Designing a minibinder against a DHH family phosphoesterase

A tyrosine, with its broad ring and polar tip, stands out on one helix of the target, a DHH family phosphoesterase from Priestia. The binder is a helical miniprotein of 64 residues. All structures here are models, and every gain, loss or tie in binding is computed rather than measured.

Target sequence: YYLIPHEEFKETILETLRESYHTENQEFTFTDKHEILLEAEEKKIEKYIYDKQKQIIKERVEIDKIAYNAGIVFADTYQSELGNALCLENEDIDFSVMVDMGRQKIGFRAVKDEINLAEIVGHLGGGGHPKASGCKLTAETFALLVTDHLFKDEEKSE

Starting binder: GLSIRERIRAVAPVVRELVEEHGAAGDPALLEEYQRHFADVALLIKSGRTNPEDDPEILRRAVQ

In silico complex, binder last:
């Protein structure tokens, strides 16, 4: 019967992990089926980022009395890839913000050395890594990152 | 940032580390269980279902 691509991906990953365990190197070799699936996924990610870049809201946000340039989007998928790409494509932001309404979580990414998201997002009740952190979507974080920007500056956004 | 290919490639050394840490090298059934968990994690990475602030922790929990 027809095999679902997810099962094919998992089975060949498992086979590769078994093989790499018996070698002294860390080489991980994708099969031809993996390459097809990964290439399709990469194209989906590229389009997702392209569409989300057009939706970016650039605003100054104040966290613990320090103002930052944020690039904000609504996104529930590919947050690592999207967040990093937004920072690379928009050198005028200090970090990107991916608001996941469904999971009620907010993801943050930064690429600049001087930005430590673990400290910054710690003030919002969250944390993580200096370049990748998150917090909960609460009334306070929603106000700070979403409602203050989404509705008030439509005429003045530039 | 790491591409999905690079993130998936990073699974193998994590599996090796955890297998050594938990002494699973001499237990084929336990080794298979660890490897199966990492195949599941690789699929989550490909699908964009792992959230980055979350997950060196998700990898380690998957193999508890």
């Amino acid at each position: 019967y027809y095999l679902i691509p997810h099962e094919e991906f998992k089975e060949t990953i498992l086979e590769t992990l078994r093989e790499s365990y018996h070698t002294e190197n860390q080489e991980f070799t994708f099969t031809d089926k993996h390459e097809i699936l990964l290439e399709a996924e990469e194209k989906k990610i590229e389009k997702y980022i392209y569409d989300k870049q057009k939706q970016i809201i650039k605003e100054r946000v104040e966290i613990d009395k320090i103002a930052y340039n944020a690039g904000i989007v609504f996104a529930d998928t590919y947050q690592s890839e999207l967040g990093n790409a937004l920072c690379l494509e928009n050198e005028d932001i200090d970090f990107s913000v991916m608001v996941d309404m469904g999971r009620q979580k907010i993801g943050f990414r930064a690429v600049k050395d001087e930005i430590n998201l673990a400290e910054i997002v710690g003030h919002l009740g969250g944390g993580g890594h200096p370049k990748a952190s998150g917090c909960k979507l609460t009334a306070e974080t929603f106000a700070l990152l979403v409602t203050d920007h989404l509705f008030k500056d439509e005429e003045k956004s530039e | 940032g790491l591409s999905i290919r690079e993130r998936i490639r990073a699974v193998a050394p994590v599996v090796r580390e955890l297998v050594e840490e938990h002494g699973a090298a001499g237990d084929p059934a336990l080794l298979e269980e660890y490897q199966r968990h990492f195949a599941d994690v690789a699929l989550l990475i490909k699908s964009g279902r792992t959230n980055p602030e979350d997950d060196p922790e998700i990898l380690r929990r998957a193999v508890q």

That tyrosine is the target's Tyr21. Substitutions always refer to the binder, and each design is compared with the reference, the best design so far. The first reference is the starting binder, which has no reliable modelled placement on the target.

A quick check on F38V/A39W: gain, loss or wash? Result: a predicted loss. These substitutions shrink one side chain and enlarge its neighbour on the binder's second helix. Neither version docks convincingly, so contacts cannot explain the difference.

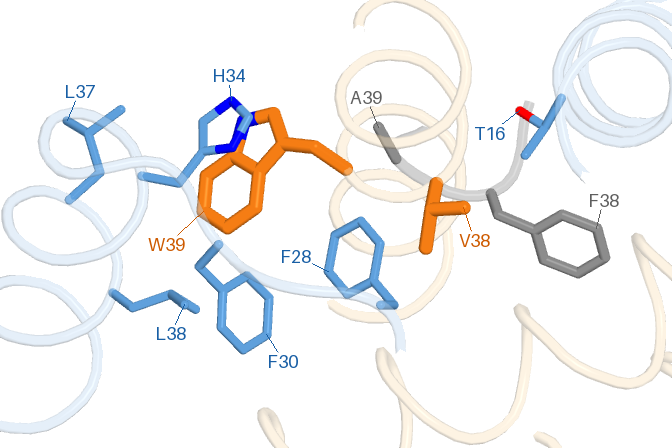
F38V/A39W near target Phe28, Phe30 and Leu38, with old side chains in gray, new ones in orange and target residues in blue. Only one of the repeated predictions is pictured each time, with dashes for its possible hydrogen bonds; the description keeps to bonds found in a majority of the models.

Does A25L damage binding to the target? Result: it doesn't; predicted binding improves. The binder now takes a definite position, with its loop residue Leu25 resting against target Tyr21. Leucine reaches farther than alanine and probably gives the ring a useful nonpolar partner. This design becomes the reference.

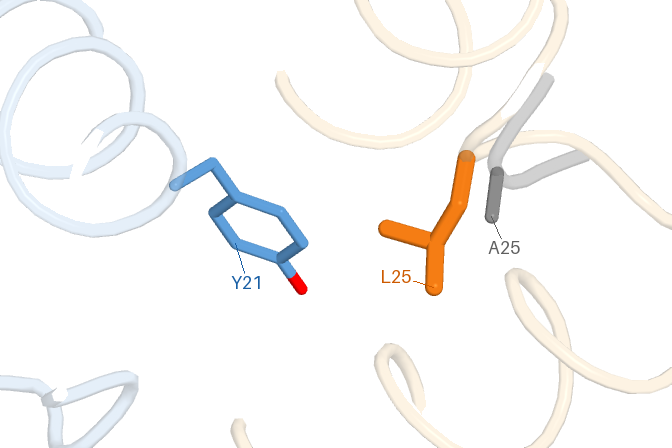
A25L beside target Tyr21.

Is E32K likely to make the binder stickier? Result: no, it is predicted to be far less sticky. Glu32, on the second helix, forms a salt bridge with target Arg18. Lysine reverses the charge, and the model no longer settles on a placement, plausibly because attraction has become repulsion.

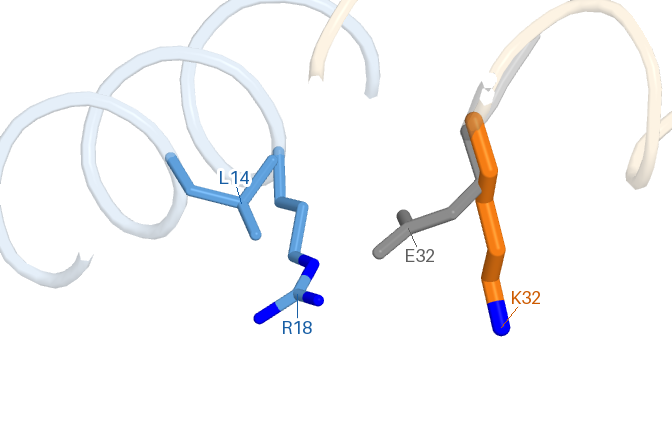
E32K with target Leu14 and Arg18.

Is binding lower or higher after R9Q/R16P? Result: much lower, by prediction. On the binder's first helix, Arg9 lies against target Phe30 and pairs with Glu35, while Arg16 touches target Gln26 and hydrogen-bonds to its backbone. With both arginines gone the docking becomes uncertain, and neither substitution can be blamed alone.

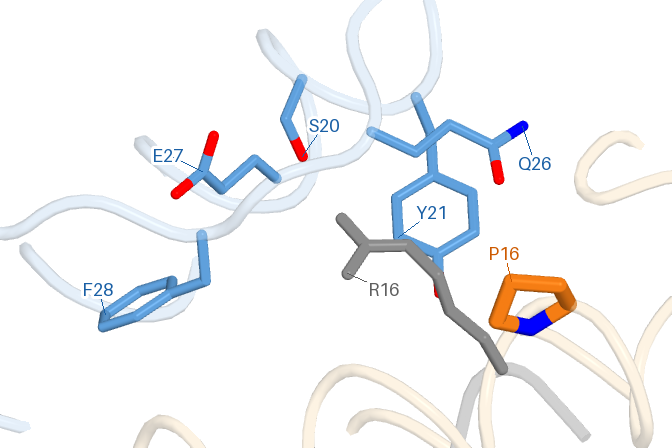
R16P near target Tyr21, Gln26 and Phe28.

Should we expect S3Y/R16V to boost binding? Result: no, expect a steep decline. Ser3, in the binder's opening loop, sits against target Glu42, and tyrosine is much bulkier. Valine cannot reproduce the hydrogen bond from Arg16 to target Gln26. Either could explain why no dependable complex emerges.

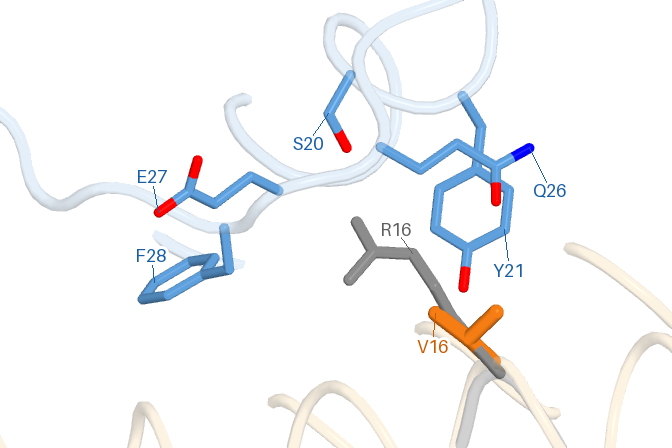
R16V near target Tyr21, Gln26 and Phe28.

Is binding preserved, improved or reduced following R9Q/R16P/Q35F/K46Y? Result: improved, in the prediction. On the second helix, Phe35 keeps the glutamine's contacts with target Leu17 and Arg18 and adds Tyr21. Lys46 touched target Ile4, Phe9 and Leu38 and bonded to the Ile4 backbone. Tyr46 instead nestles among target His6, Phe9, Leu37, Leu38 and Glu41, and its backbone hydrogen-bonds to Tyr78.

Gln9 trades the arginine's contacts for a hydrogen bond to the backbone of target Phe28, while Pro16 only grazes target Tyr21 and Gln26. Elsewhere, binder Asn51 gains a hydrogen bond to target Arg109, and binder Arg5 loses a salt bridge to Glu42. Since R9Q/R16P fared badly alone, the two aromatic substitutions together appear to make the difference, perhaps by covering nonpolar surface. All four carry forward in the new reference.

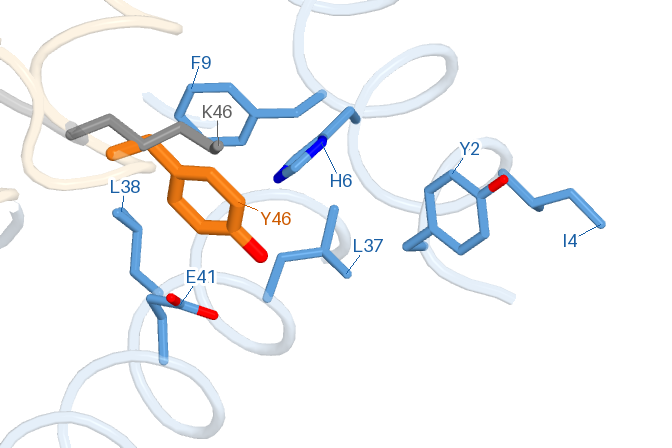
K46Y among target His6, Phe9, Leu37, Leu38 and Glu41.

Is E32Q a gain, a loss or a wash? Result: a large predicted loss. Glutamine has nearly the shape of glutamate but no charge, so the salt bridge to target Arg18 becomes a hydrogen bond. Binder Val15 and Val19 also leave target Tyr21, and binder Glu53 leaves His129. Together with E32K, this suggests that the negative charge itself matters.

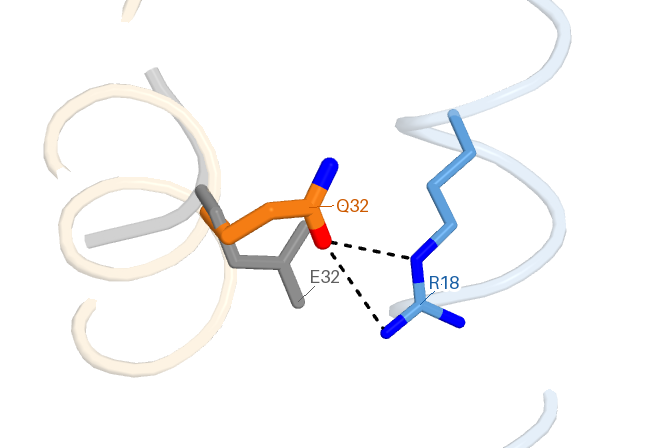
E32Q beside target Arg18.

Does I4V/R5Y/L25Q/P52L harm binding? Result: it does; predicted binding suffers badly. Ile4, on the first helix, fits against target Leu38, Glu41, Glu42 and Ile45, whereas the shorter valine keeps just a backbone hydrogen bond to Glu42. Tyr5 still covers target Phe30 and Leu38 but lacks the arginine's salt bridge to Glu35. Gln25 lets go of target Tyr21, and Leu52, on the third helix, lets go of target Ser80. A few new contacts elsewhere apparently fail to offset these losses.

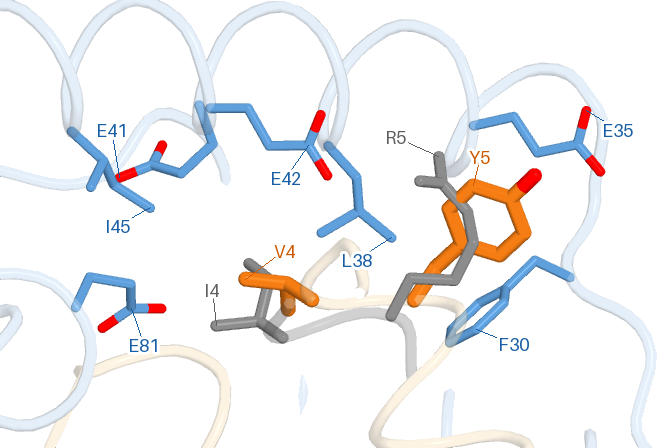
I4V/R5Y with target Phe30, Glu35, Leu38, Glu41, Glu42 and Ile45.

Is R7G/E32W likely to make the binder stickier? Result: no, far less sticky in the model, with no clear docking position. Two salt bridges are removed, from binder Arg7 to target Glu81 and from binder Glu32 to target Arg18. Glycine may also loosen the first helix. Losing Glu32 is already costly, so the share due to R7G is unknown.

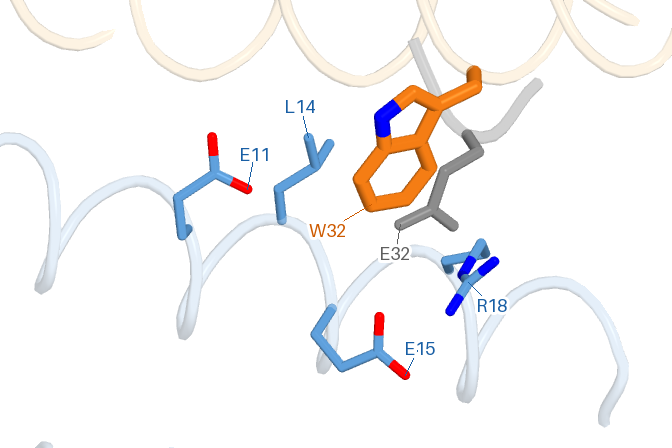
E32W near target Leu14, Glu15 and Arg18.

Does R5H/A42M leave binding lower or higher? Result: predicted to be much lower, with the placement in doubt. Histidine is shorter than arginine and mostly uncharged, a poor stand-in against target Phe30, Leu38 and Glu35. Ala42, on the second helix, just brushes target Phe9 and Ile13, and methionine may crowd that space. The two effects cannot be separated.

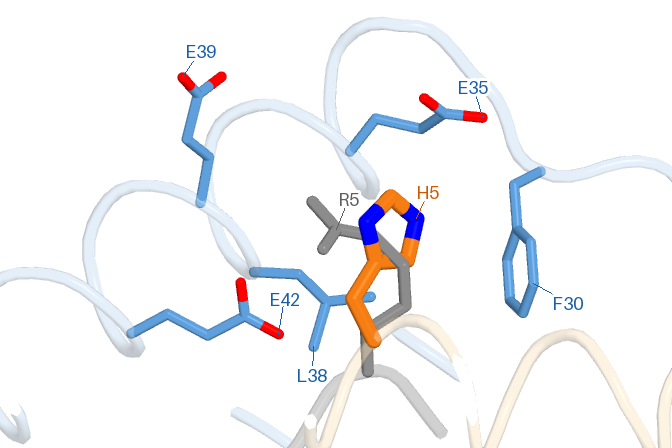
R5H near target Phe30, Glu35 and Leu38.

Should we expect a boost from A39W/A42F/S47W/R49T? Result: no, expect a sharp drop. Ala39 already fits against target Lys10, Ile13 and Leu14. Ala42 lies near target Phe9 and Ile13, and Ser47 skims target His6, Thr77 and Tyr78. Three large rings may overfill these spaces, and the binder finds no convincing fit. Removing loop residue Arg49 from beside the like-charged target Arg103 does not rescue it.

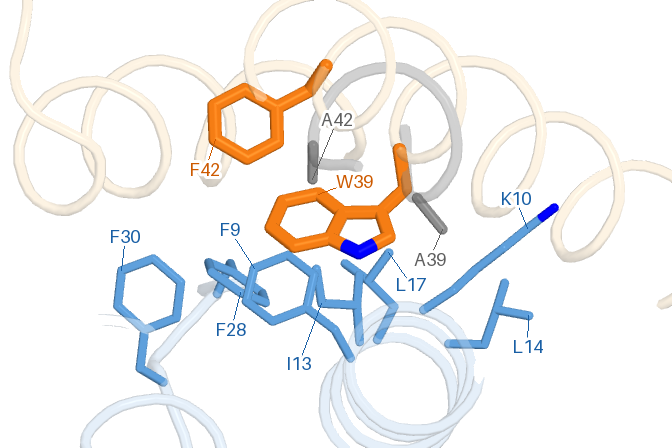
A39W/A42F with target Phe9, Lys10, Ile13 and Leu14.

Does V15I/L31F/F35Q/A39S preserve, improve or reduce binding? Result: it greatly reduces predicted binding, and the docking is unresolved. Binder Val15, Leu31 and Phe35 all touch target Tyr21, so the ring's surroundings are reshaped from several sides. Serine also puts a hydroxyl where Ala39 met target Ile13 and Leu14. Disturbed nonpolar packing is a reasonable guess, but no single cause is isolated.

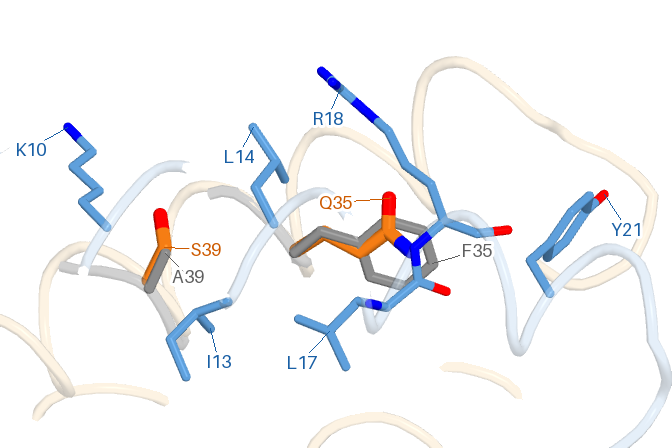
F35Q/A39S with target Ile13, Leu14, Leu17, Arg18 and Tyr21.

Gain, loss or wash for G1S/G48D? Result: a computed loss. Ser1 makes fuller contact with target Asn84 than glycine does. In the loop after the second helix, Gly48 shares a backbone-to-backbone hydrogen bond with target Tyr78. Asp48 bonds to the backbone of target Tyr78 and Gln79 but brings negative charge close to Glu81. Binder Tyr46 also loses its bond to Tyr78. Repulsion and an altered loop may outweigh the added contacts.

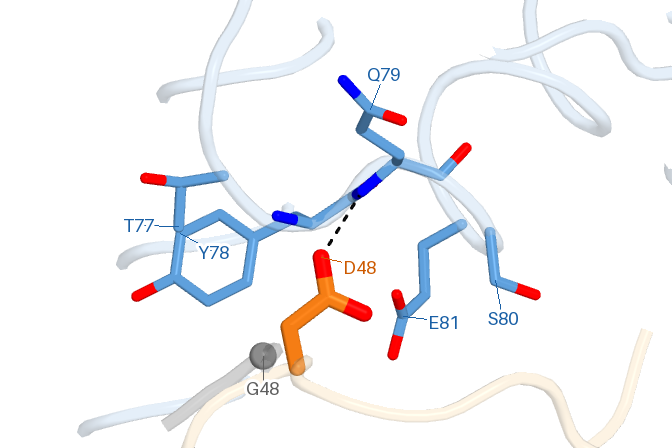
G48D near target Tyr78, Gln79 and Glu81.

Does F35H damage binding? Result: it doesn't; predicted binding is about the same. Histidine keeps the phenylalanine's contact with target Leu17 but not those with Arg18 and Tyr21. Binder Val15 and Val19 also come away from Tyr21. The contacts do not explain the tie, though a flat ring against Leu17 may be enough. The reference keeps Phe35.

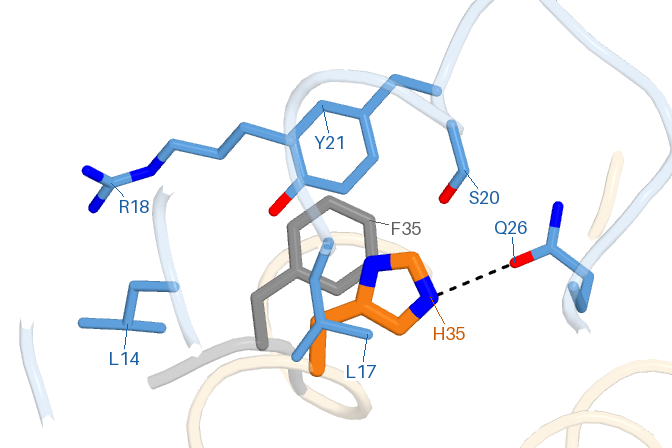
F35H with target Leu17, Arg18 and Tyr21.

Is S47A likely to make the binder stickier? Result: no, the prediction is less sticky. Both residues, at the end of the second helix, make only glancing contact with target His6 and Tyr78. With alanine, however, the backbone hydrogen bond from binder Tyr46 to target Tyr78 disappears. Serine may help by holding the neighbouring backbone in position.

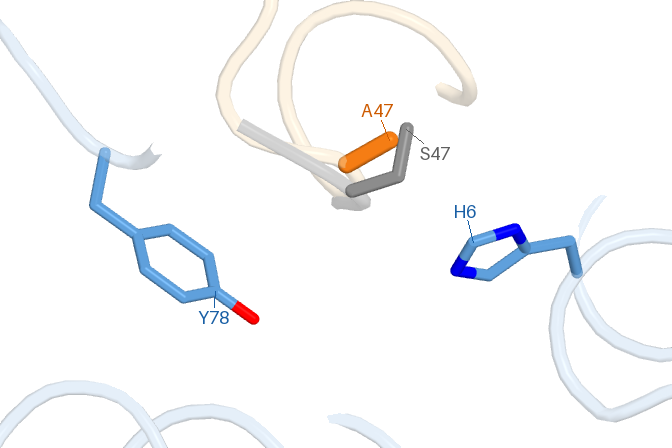
S47A beside target His6 and Tyr78.

Is binding lower or higher after S3Y/A12L/F38V/E53D? Result: lower, as modelled. Phe38 spans target Ile13, Leu17 and Phe28, while valine reaches only Leu17. The shorter Asp53 loses the glutamate's contact with target His129. Tyr3 finds no lasting partner, and Leu12 touches target Phe28 just as alanine does. The binder also shifts, taking its Ile4 away from target Leu38, Glu41 and Ile45. Poorer packing is a likely cause, though the blame cannot be divided.

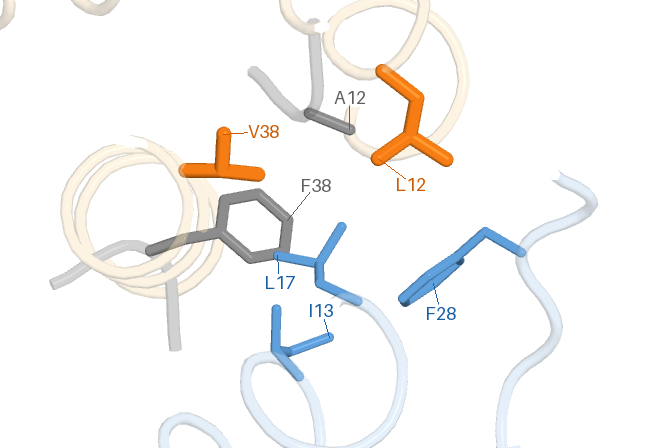
A12L/F38V with target Ile13, Leu17 and Phe28.

Should we expect V15L/P56E to boost binding? Result: yes, a large boost is predicted. On the first helix, Val15 touches target Tyr21, whereas the longer leucine reaches target Leu17. Position 56, on the third helix, has no stable target contact before or after. Binder Glu53 gains a salt bridge to target Arg109, and binder Pro16 settles against Gln26. Leucine may improve the packing, and replacing proline may help the third helix position Glu53, but neither is tested alone. This design becomes the reference.

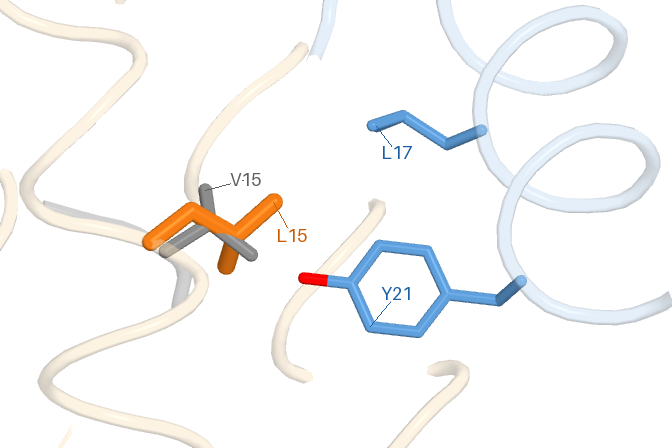
V15L with target Leu17 and Tyr21.

That design is the best overall, carrying R9Q/V15L/R16P/A25L/Q35F/K46Y/P56E. It is predicted to bind far better than the start, through a confidently modelled interface.

Final binder: GLSIRERIQAVAPVLPELVEEHGALGDPALLEEYFRHFADVALLIYSGRTNPEDDEEILRRAVQ

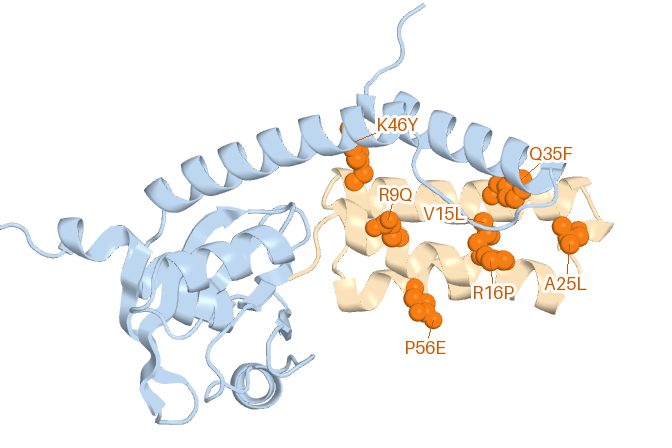
The final complex, with the target in pale blue, the binder in pale orange and side chains that differ from the start as orange spheres.

The predictions favor a binder that covers the target's nonpolar surface closely. Around target Leu17 and Tyr21, that means leucine at binder positions 15 and 25, supported by Val19 and Leu31, and a ring at 35, where phenylalanine and histidine fare alike. Binder Phe38 spans target Ile13, Leu17 and Phe28, Tyr46 sits among His6, Phe9, Leu37 and Leu38, and Ile4 rests on Leu38 and Ile45.

They also favor matched charges. The clearest case is glutamate at binder position 32, facing target Arg18. The final model also pairs binder Arg5, Arg7, Asp40 and Glu53 with target Glu35, Glu81, Lys10 and Arg109, respectively, although none is tested singly. Ser47 and Gly48 appear to suit the backbone bonding to target Tyr78.

The modelling argues against neutralizing or reversing the charge of binder Glu32 and against replacing Ser47 with alanine. On weaker evidence from combined substitutions, it also disfavors bulky side chains at 39 and 42, valine at 4 or 38, losing Arg5, and an acid at 48 near target Glu81.